# Nanobody design against a DUF4160 protein

The target is a DUF4160 domain-containing protein from Coriobacteriia, and the sequence used may be just one domain of it.

Target sequence: MPQVFAFGRYLLYFLTGEDAEPIHIHVTVKRPEKNATKFWLLSDGGCRLAHNASDIPPKDLDKLAKAITLNHQRICNAWSETFGPENLHFID

The site combines strand residues L42 and G45 to L49, helical residues P58, L61, D62, A65, K66, T69 and L70, and the loop aspartates D44 and D92. The binder is a 117-residue nanobody.

Starting binder sequence: DVQLVESGGGVVQPGGSLRLSCVASGYTGSFGSMGWYRQAPGKEREKVAHILISGRARYADSAKGRFTISRDESKNTVYLQMNSLRPEDTAAYYCRARALRGADEYWGQGTLVTVSS

The predicted pose of the binder on its target:
């Protein structure tokens, strides 16, 4: 599971085998797992929470959303590297 | 209920300046994006600019170099400074906000900008 970066106690990462989905990133407080909090990356350069399976507190979700937005291009580049540029598309 | 209210529109001569404001009320937290769209009579609505929660801004080609978007997160307020105005900038200008963590988007009712001699 490729790790993209860390933000405080949170790990942000991709799951292998999700190359057909719109670009997104998972967030966990411990080791990467399949059912973790997920953010979609958006075409406007922002992000949108898909679900919060890791039960991350709302204030931390806001901080994570800001961090993902700041790193939007870096995450897109990492997705293209991991899954191929032909698989980079946004849910919106 | 969420309301976006625009202000700052008016009539100005070519080459003039205007500053638009949009204040959001009834929303808990921060928006992921706030921005401005415009629609001239008989034309489709087009994006002018948006600013993300990170502070990063993006502009339509028609706005680059003349317009500046900014945001005051403490007041859920977004501004559009419009300089070097041209007659083709005449339009109704609409504020848009997008939720940080959901799919919801909100629109204001618009403020009219008229650029004429």

Numbering runs sequentially along each chain, without an antibody scheme. All structures and outcomes here are computed, and none has been tested experimentally. Each mutant is built on, and compared with, the best design so far, called the parent.

## L52K and R101Y

Binder L52, in CDR2, lies against target D44, G45, G46 and T69. R101, in CDR3, touches target L49 and L61 and forms a salt bridge with D62. The mutant is predicted to bind far worse and is dropped. It yields no reliable complex, so the two mutations cannot be assessed separately.

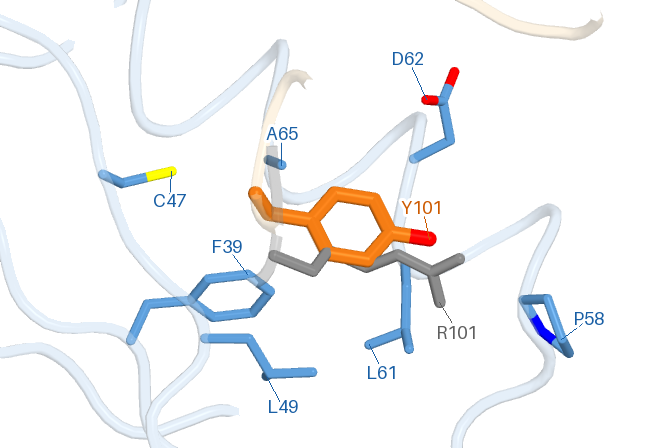
R101Y near target L49, L61 and D62, with the old side chain gray, the new one orange and target residues blue. These views use one predicted model apiece and draw its polar contacts as dashes; the text counts only contacts that most of the models share.

## L100T

L100, in CDR3, rests on target D62 and A65. Predicted affinity is about the same with threonine, and the parent stays. T100 keeps the A65 contact and hydrogen bonds to D62 and, backbone to backbone, to target L49. Polar gains may offset the smaller hydrophobic surface.

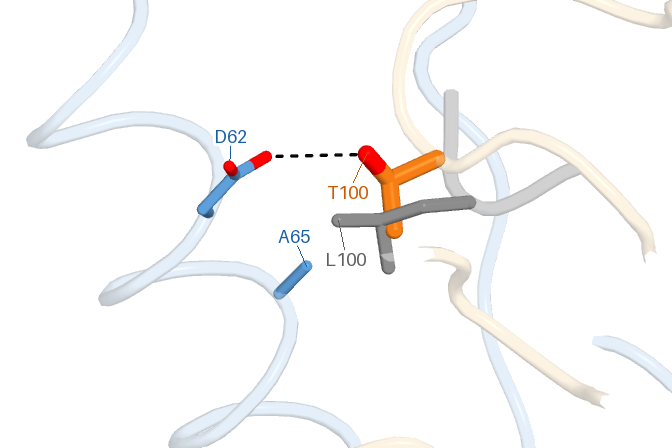
L100T beside target D62 and A65.

## A103P

A103, in CDR3, only grazes target R48. This mutant is expected to be a stronger binder and becomes the parent. Proline makes no more contact than alanine, but binder L100 now reaches target C47 and binder R101 engages target P58, while the framework's E73 loses its salt bridge to target K66. Proline restricts the backbone and may hold CDR3 in a useful shape.

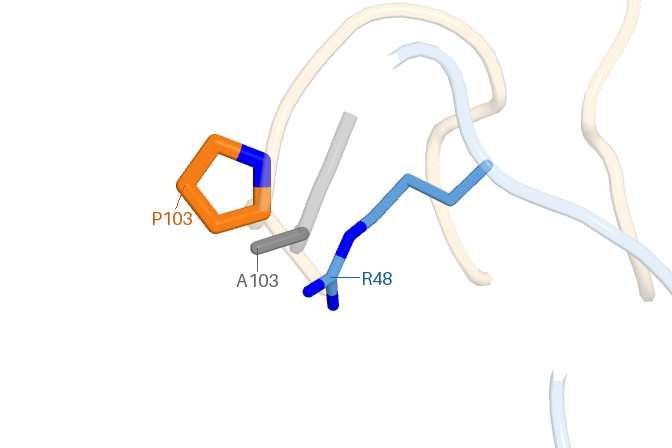
A103P next to target R48.

## R98K and P103Y

R98, in CDR3, touches target L42, forms a salt bridge with D44 and hydrogen bonds to the C47 backbone. P103 skims target R48. Together the mutations are expected to hurt, and neither is kept. Y103 leans on R48, but K98 retains only the salt bridge. Losing arginine's multiple contacts, proline's rigidity or both could be responsible.

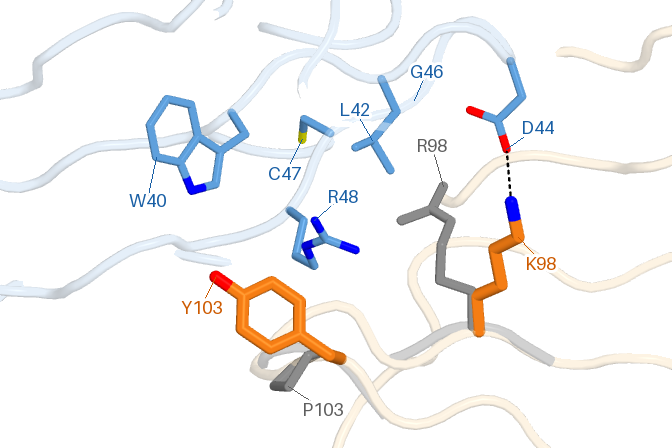
R98K and P103Y with target L42, D44, C47 and R48.

## S30R and S54Y

S30, in CDR1, brushes target D62, and S54, in CDR2, sits against target T69 and L70. Predicted affinity is much lower, so the parent stands. R30 brings a positive charge close to target K66. Y54 keeps serine's partners, but nearby CDR2 residues lose contacts. Repulsion and crowding are both plausible.

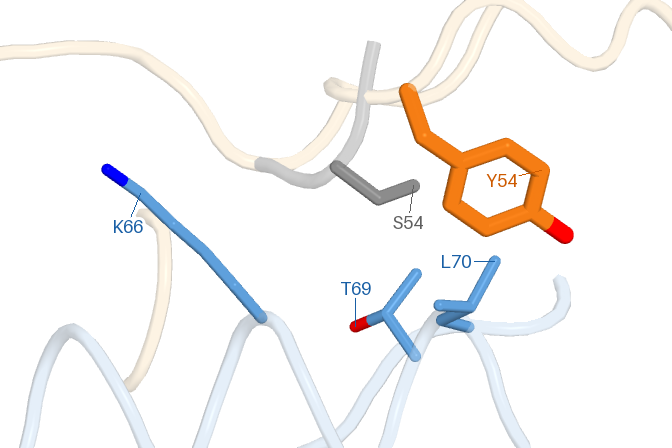
S54Y by target K66, T69 and L70.

## H50E

H50, in CDR2, lies against target D44 and hydrogen bonds to its backbone. Glutamate is expected to hurt badly and is discarded. The hydrogen bond disappears and two carboxylates end up close together, where they probably repel.

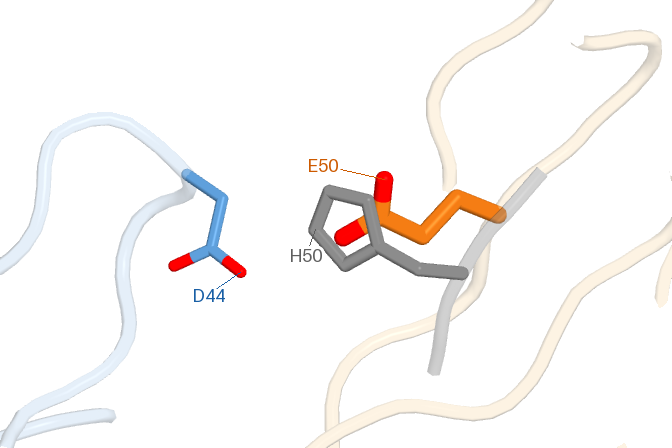
H50E facing target D44.

## R56K

R56, in CDR2, has only marginal contact with target T69 and L70 in this parent. The mutant is predicted to bind about equally well and is not adopted. K56 touches L70 and hydrogen bonds to its backbone, which apparently adds little.

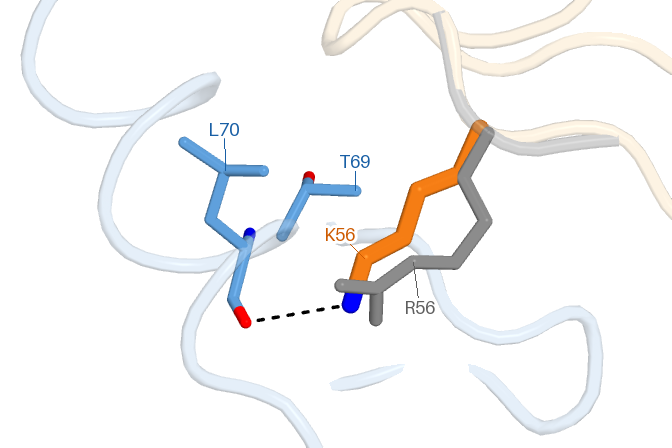
R56K near target T69 and L70.

## R98H and P103Q

R98 links target L42, D44 and C47, while P103 hardly meets target R48. This pair is predicted to bind far more weakly and is dropped. No dependable binding mode emerges. Histidine is shorter than arginine and mostly uncharged, and glutamine frees the backbone, but their effects cannot be separated.

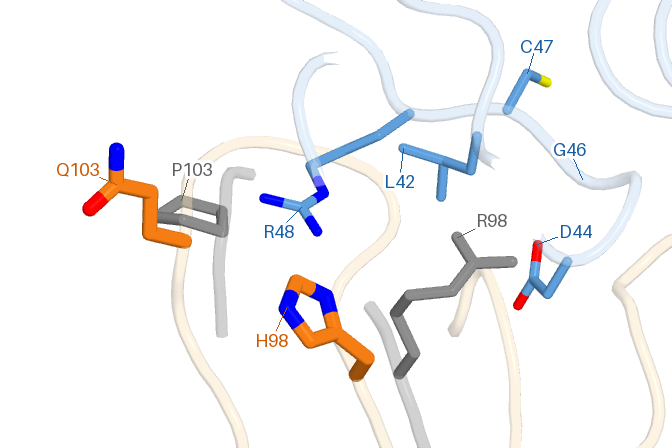
R98H and P103Q with target L42, D44, C47 and R48.

## L100F and R101L

L100 contacts target C47, D62 and A65 and shares a backbone hydrogen bond with L49. R101 engages target L49, P58 and D62. The mutant is expected to be a much weaker binder and is set aside. Its placement on the target is uncertain, so any reason is tentative: phenylalanine may be too bulky, and leucine cannot hydrogen bond to D62.

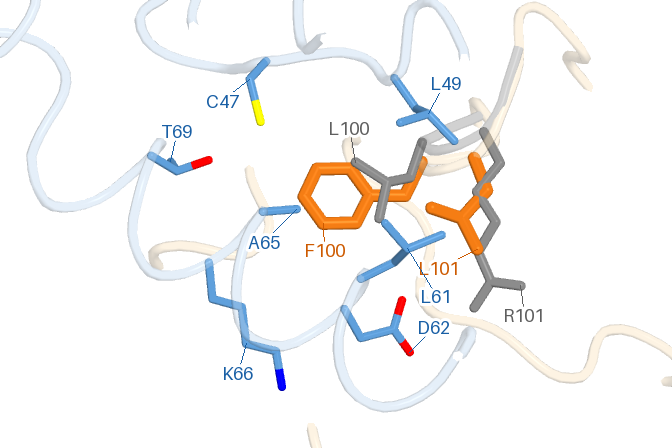
L100F and R101L among target C47, L49, L61, D62 and A65.

## S30H and I53W

S30 lightly touches target D62, and I53, in CDR2, covers target A65 and K66. Predicted affinity falls, and the parent is retained. H30 finds no stable partner, W53 keeps only K66, and binder L52 and S54 both lose target T69. The large indole may displace CDR2, though neither mutation is tested alone.

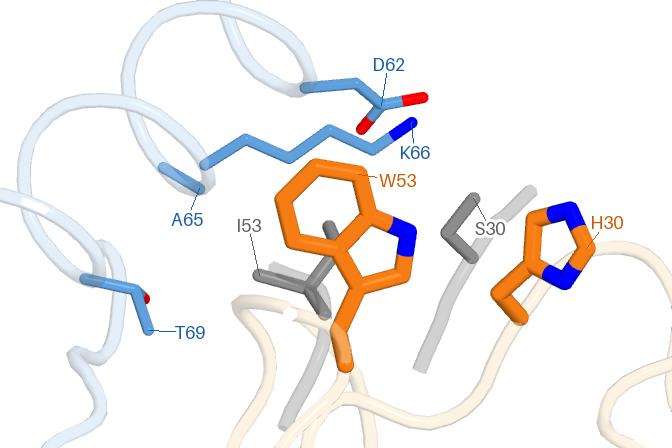
I53W and S30H near target D62, A65, K66 and T69.

## R56Q and R58F

R56 sits at the fringe of target T69 and L70. R58, also in CDR2, hydrogen bonds to the backbone of target D44. The mutant is predicted to bind more tightly, and both mutations carry forward. Q56 and F58 make only glancing contacts and the hydrogen bond is gone, so the contacts do not explain the gain.

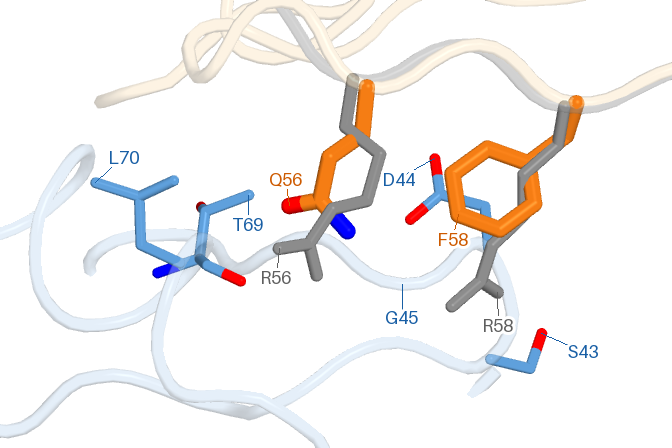
R56Q and R58F with target D44, T69 and L70.

## L52W

In this parent, L52 lies over target G45, G46 and T69. Tryptophan is predicted to bind much worse and is rejected. W52 keeps those contacts and adds D44, but binder R98 loses target L42 and C47. Glycines let a partner approach the strand closely, and a large ring may spoil that fit.

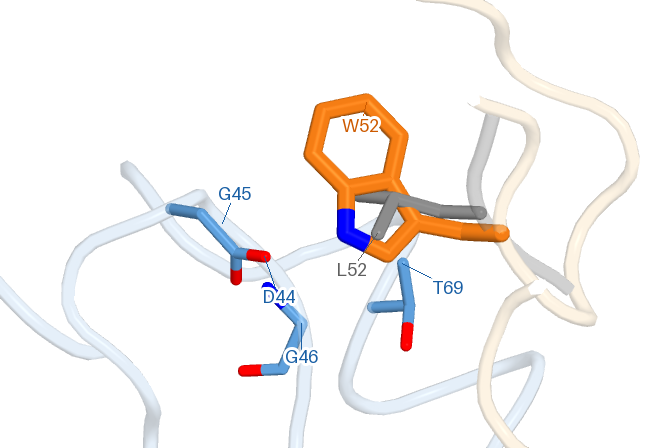
L52W over target D44, G45, G46 and T69.

## G32S and R101Y

G32, in CDR1, has no lasting target contact. R101 touches target L49, bonds to the P58 backbone and pairs with D62. The combination is expected to help and becomes the parent.

S32 hydrogen bonds to the target C47 backbone, while Y101 lies on L49 and L61 and hydrogen bonds to D62. Binder S33 gains a bond to target D44. Binder R98 gives up L42 and C47 for a salt bridge with target D92, despite nearing R48. Tyrosine seems suited to a greasy patch bordered by an acid, but the credit belongs to the pair.

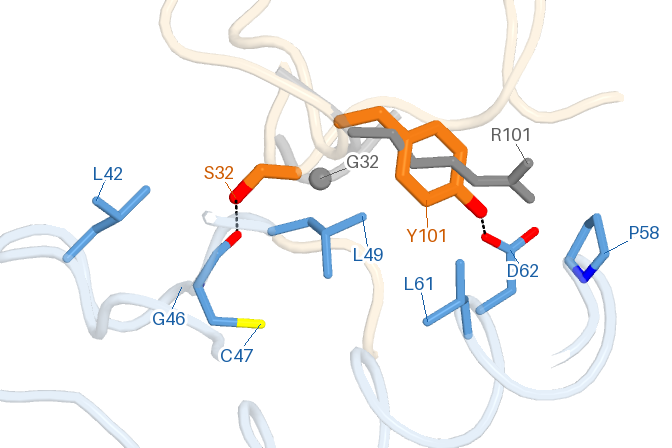
R101Y and G32S with target C47, L49, L61 and D62.

## H50K

H50 still rests against target D44 and bonds to its backbone. Predicted affinity is lower with lysine, so histidine stays. K50 preserves both interactions, but binder L52 loses target G46. Shape may matter more here than an opposite charge.

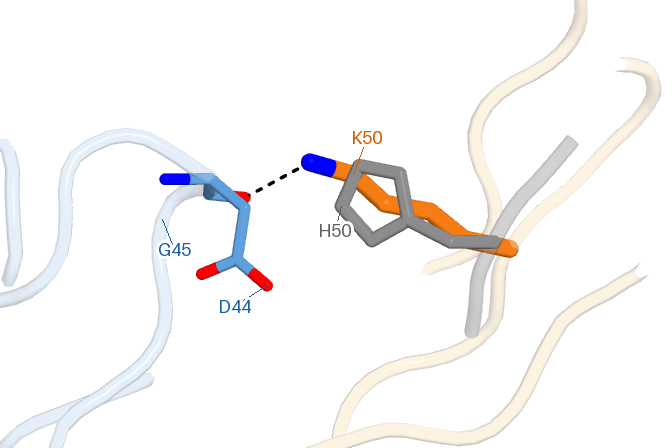
H50K beside target D44 and G45.

## H50N and L100V

H50 holds target D44, and L100 touches target C47 and A65 and bonds to the L49 backbone. The mutant is predicted to bind far more weakly and is not kept. N50 scarcely reaches D44, V100 loses C47, and binder L52 again loses target G46. Either shortened side chain could loosen the fit.

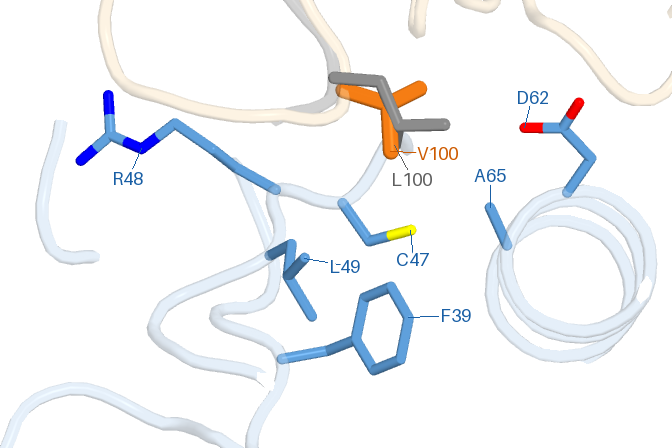
L100V among target C47, L49, D62 and A65.

## L52K

L52 covers target G45, G46 and T69. On its own, lysine is expected to hurt greatly, and leucine stays. K52 loses G46, and binder H50 lies less closely against target D44. Burying a charge here is probably costly. This could also account for the earlier L52K and R101Y result.

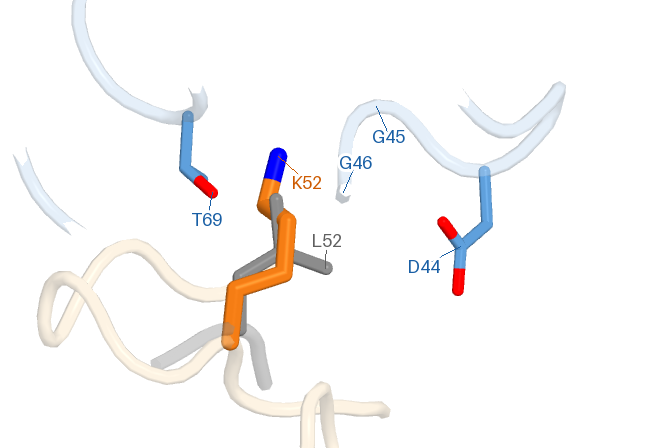
L52K over target G45, G46 and T69.

## S54D

S54 contacts target T69 and L70. Predicted affinity is essentially unchanged, and the parent remains. D54 keeps T69 but loses L70, suggesting that this contact contributes little.

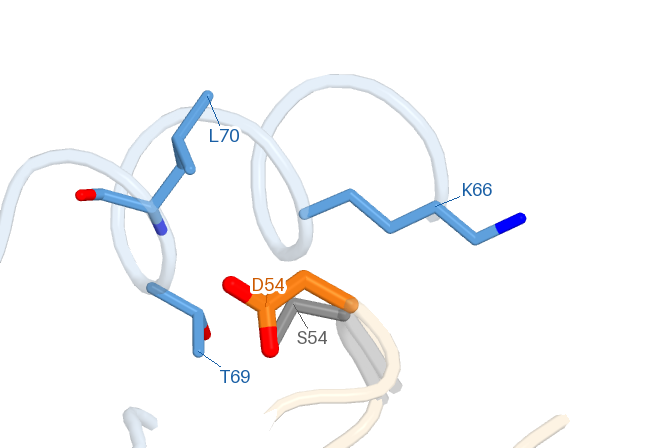
S54D by target K66, T69 and L70.

## H50R and S54V

H50 sits against target D44, and S54 against target T69 and L70. The mutant is expected to be a weaker binder and is dropped. R50 keeps histidine's contacts and V54 adds target K66, yet binder L52 loses target G46. The resemblance to H50K points toward position 50 without excluding valine.

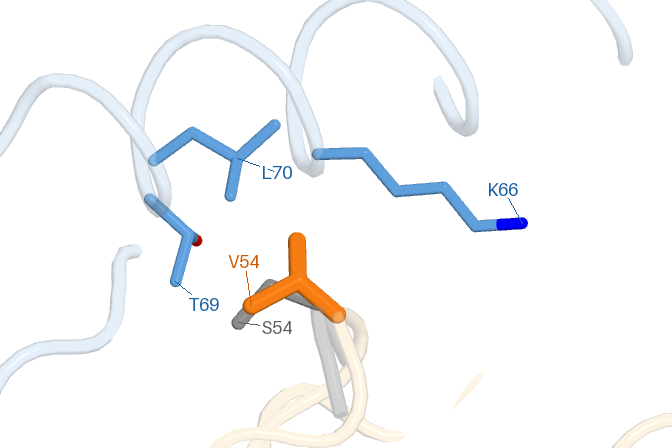
S54V against target K66, T69 and L70.

## L52F

L52 fits against target G45, G46 and T69. With phenylalanine, predicted affinity is far lower, and the parent stands. F52 adds a contact with target D44, but binder S33 and H50 both lose their hydrogen bonds to that residue. As with tryptophan, the ring appears to crowd out neighboring interactions.

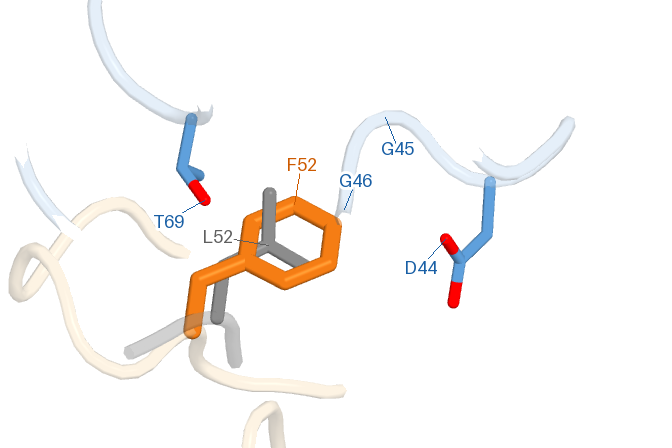
L52F over target D44, G45, G46 and T69.

## Resulting design

The overall best design carries G32S, R56Q, R58F, R101Y and A103P. It is predicted to bind far better than the start, with a confidently modelled interface.

Final binder sequence: DVQLVESGGGVVQPGGSLRLSCVASGYTGSFSSMGWYRQAPGKEREKVAHILISGQAFYADSAKGRFTISRDESKNTVYLQMNSLRPEDTAAYYCRARALYGPDEYWGQGTLVTVSS

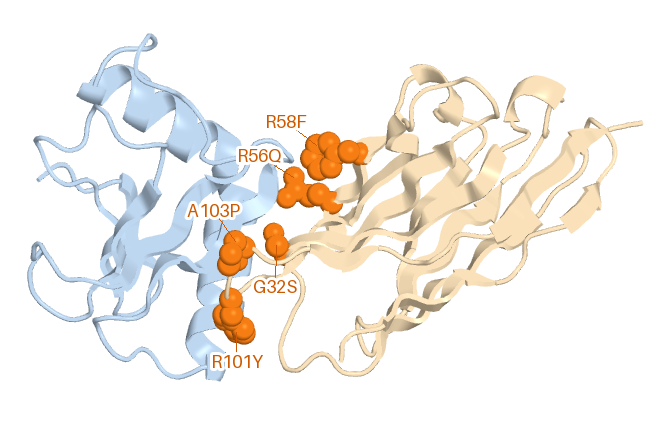
The whole final complex, with the target pale blue, the binder pale orange and side chains that differ from the start as orange spheres.

## What the target wants

The predictions favor a medium-sized aliphatic side chain, leucine, at binder position 52 over target G45, G46 and T69. They favor surrounding target D44 with binder H50, S33 and R98, the arginine also reaching target D92. Every replacement tried at 50 or 98 is in a mutant with lower predicted affinity, although those at 98 always come with loss of P103.

Along the target strand and helix, the models favor S32 bonding to the C47 backbone together with Y101 spanning L49, L61 and D62. Binder I53 and L100 supply hydrophobic contact around target A65, with threonine tolerated at 100. Proline at 103 is favored, probably for loop shape, as is the Q56 and F58 pair, for unclear reasons. Position 54 accepts serine or aspartate.

The predictions argue against aromatic rings or lysine at 52, and against an acid or lysine at 50. Bulky residues at 30, 53, 54 and 100 also look risky, though that evidence comes only from double mutants.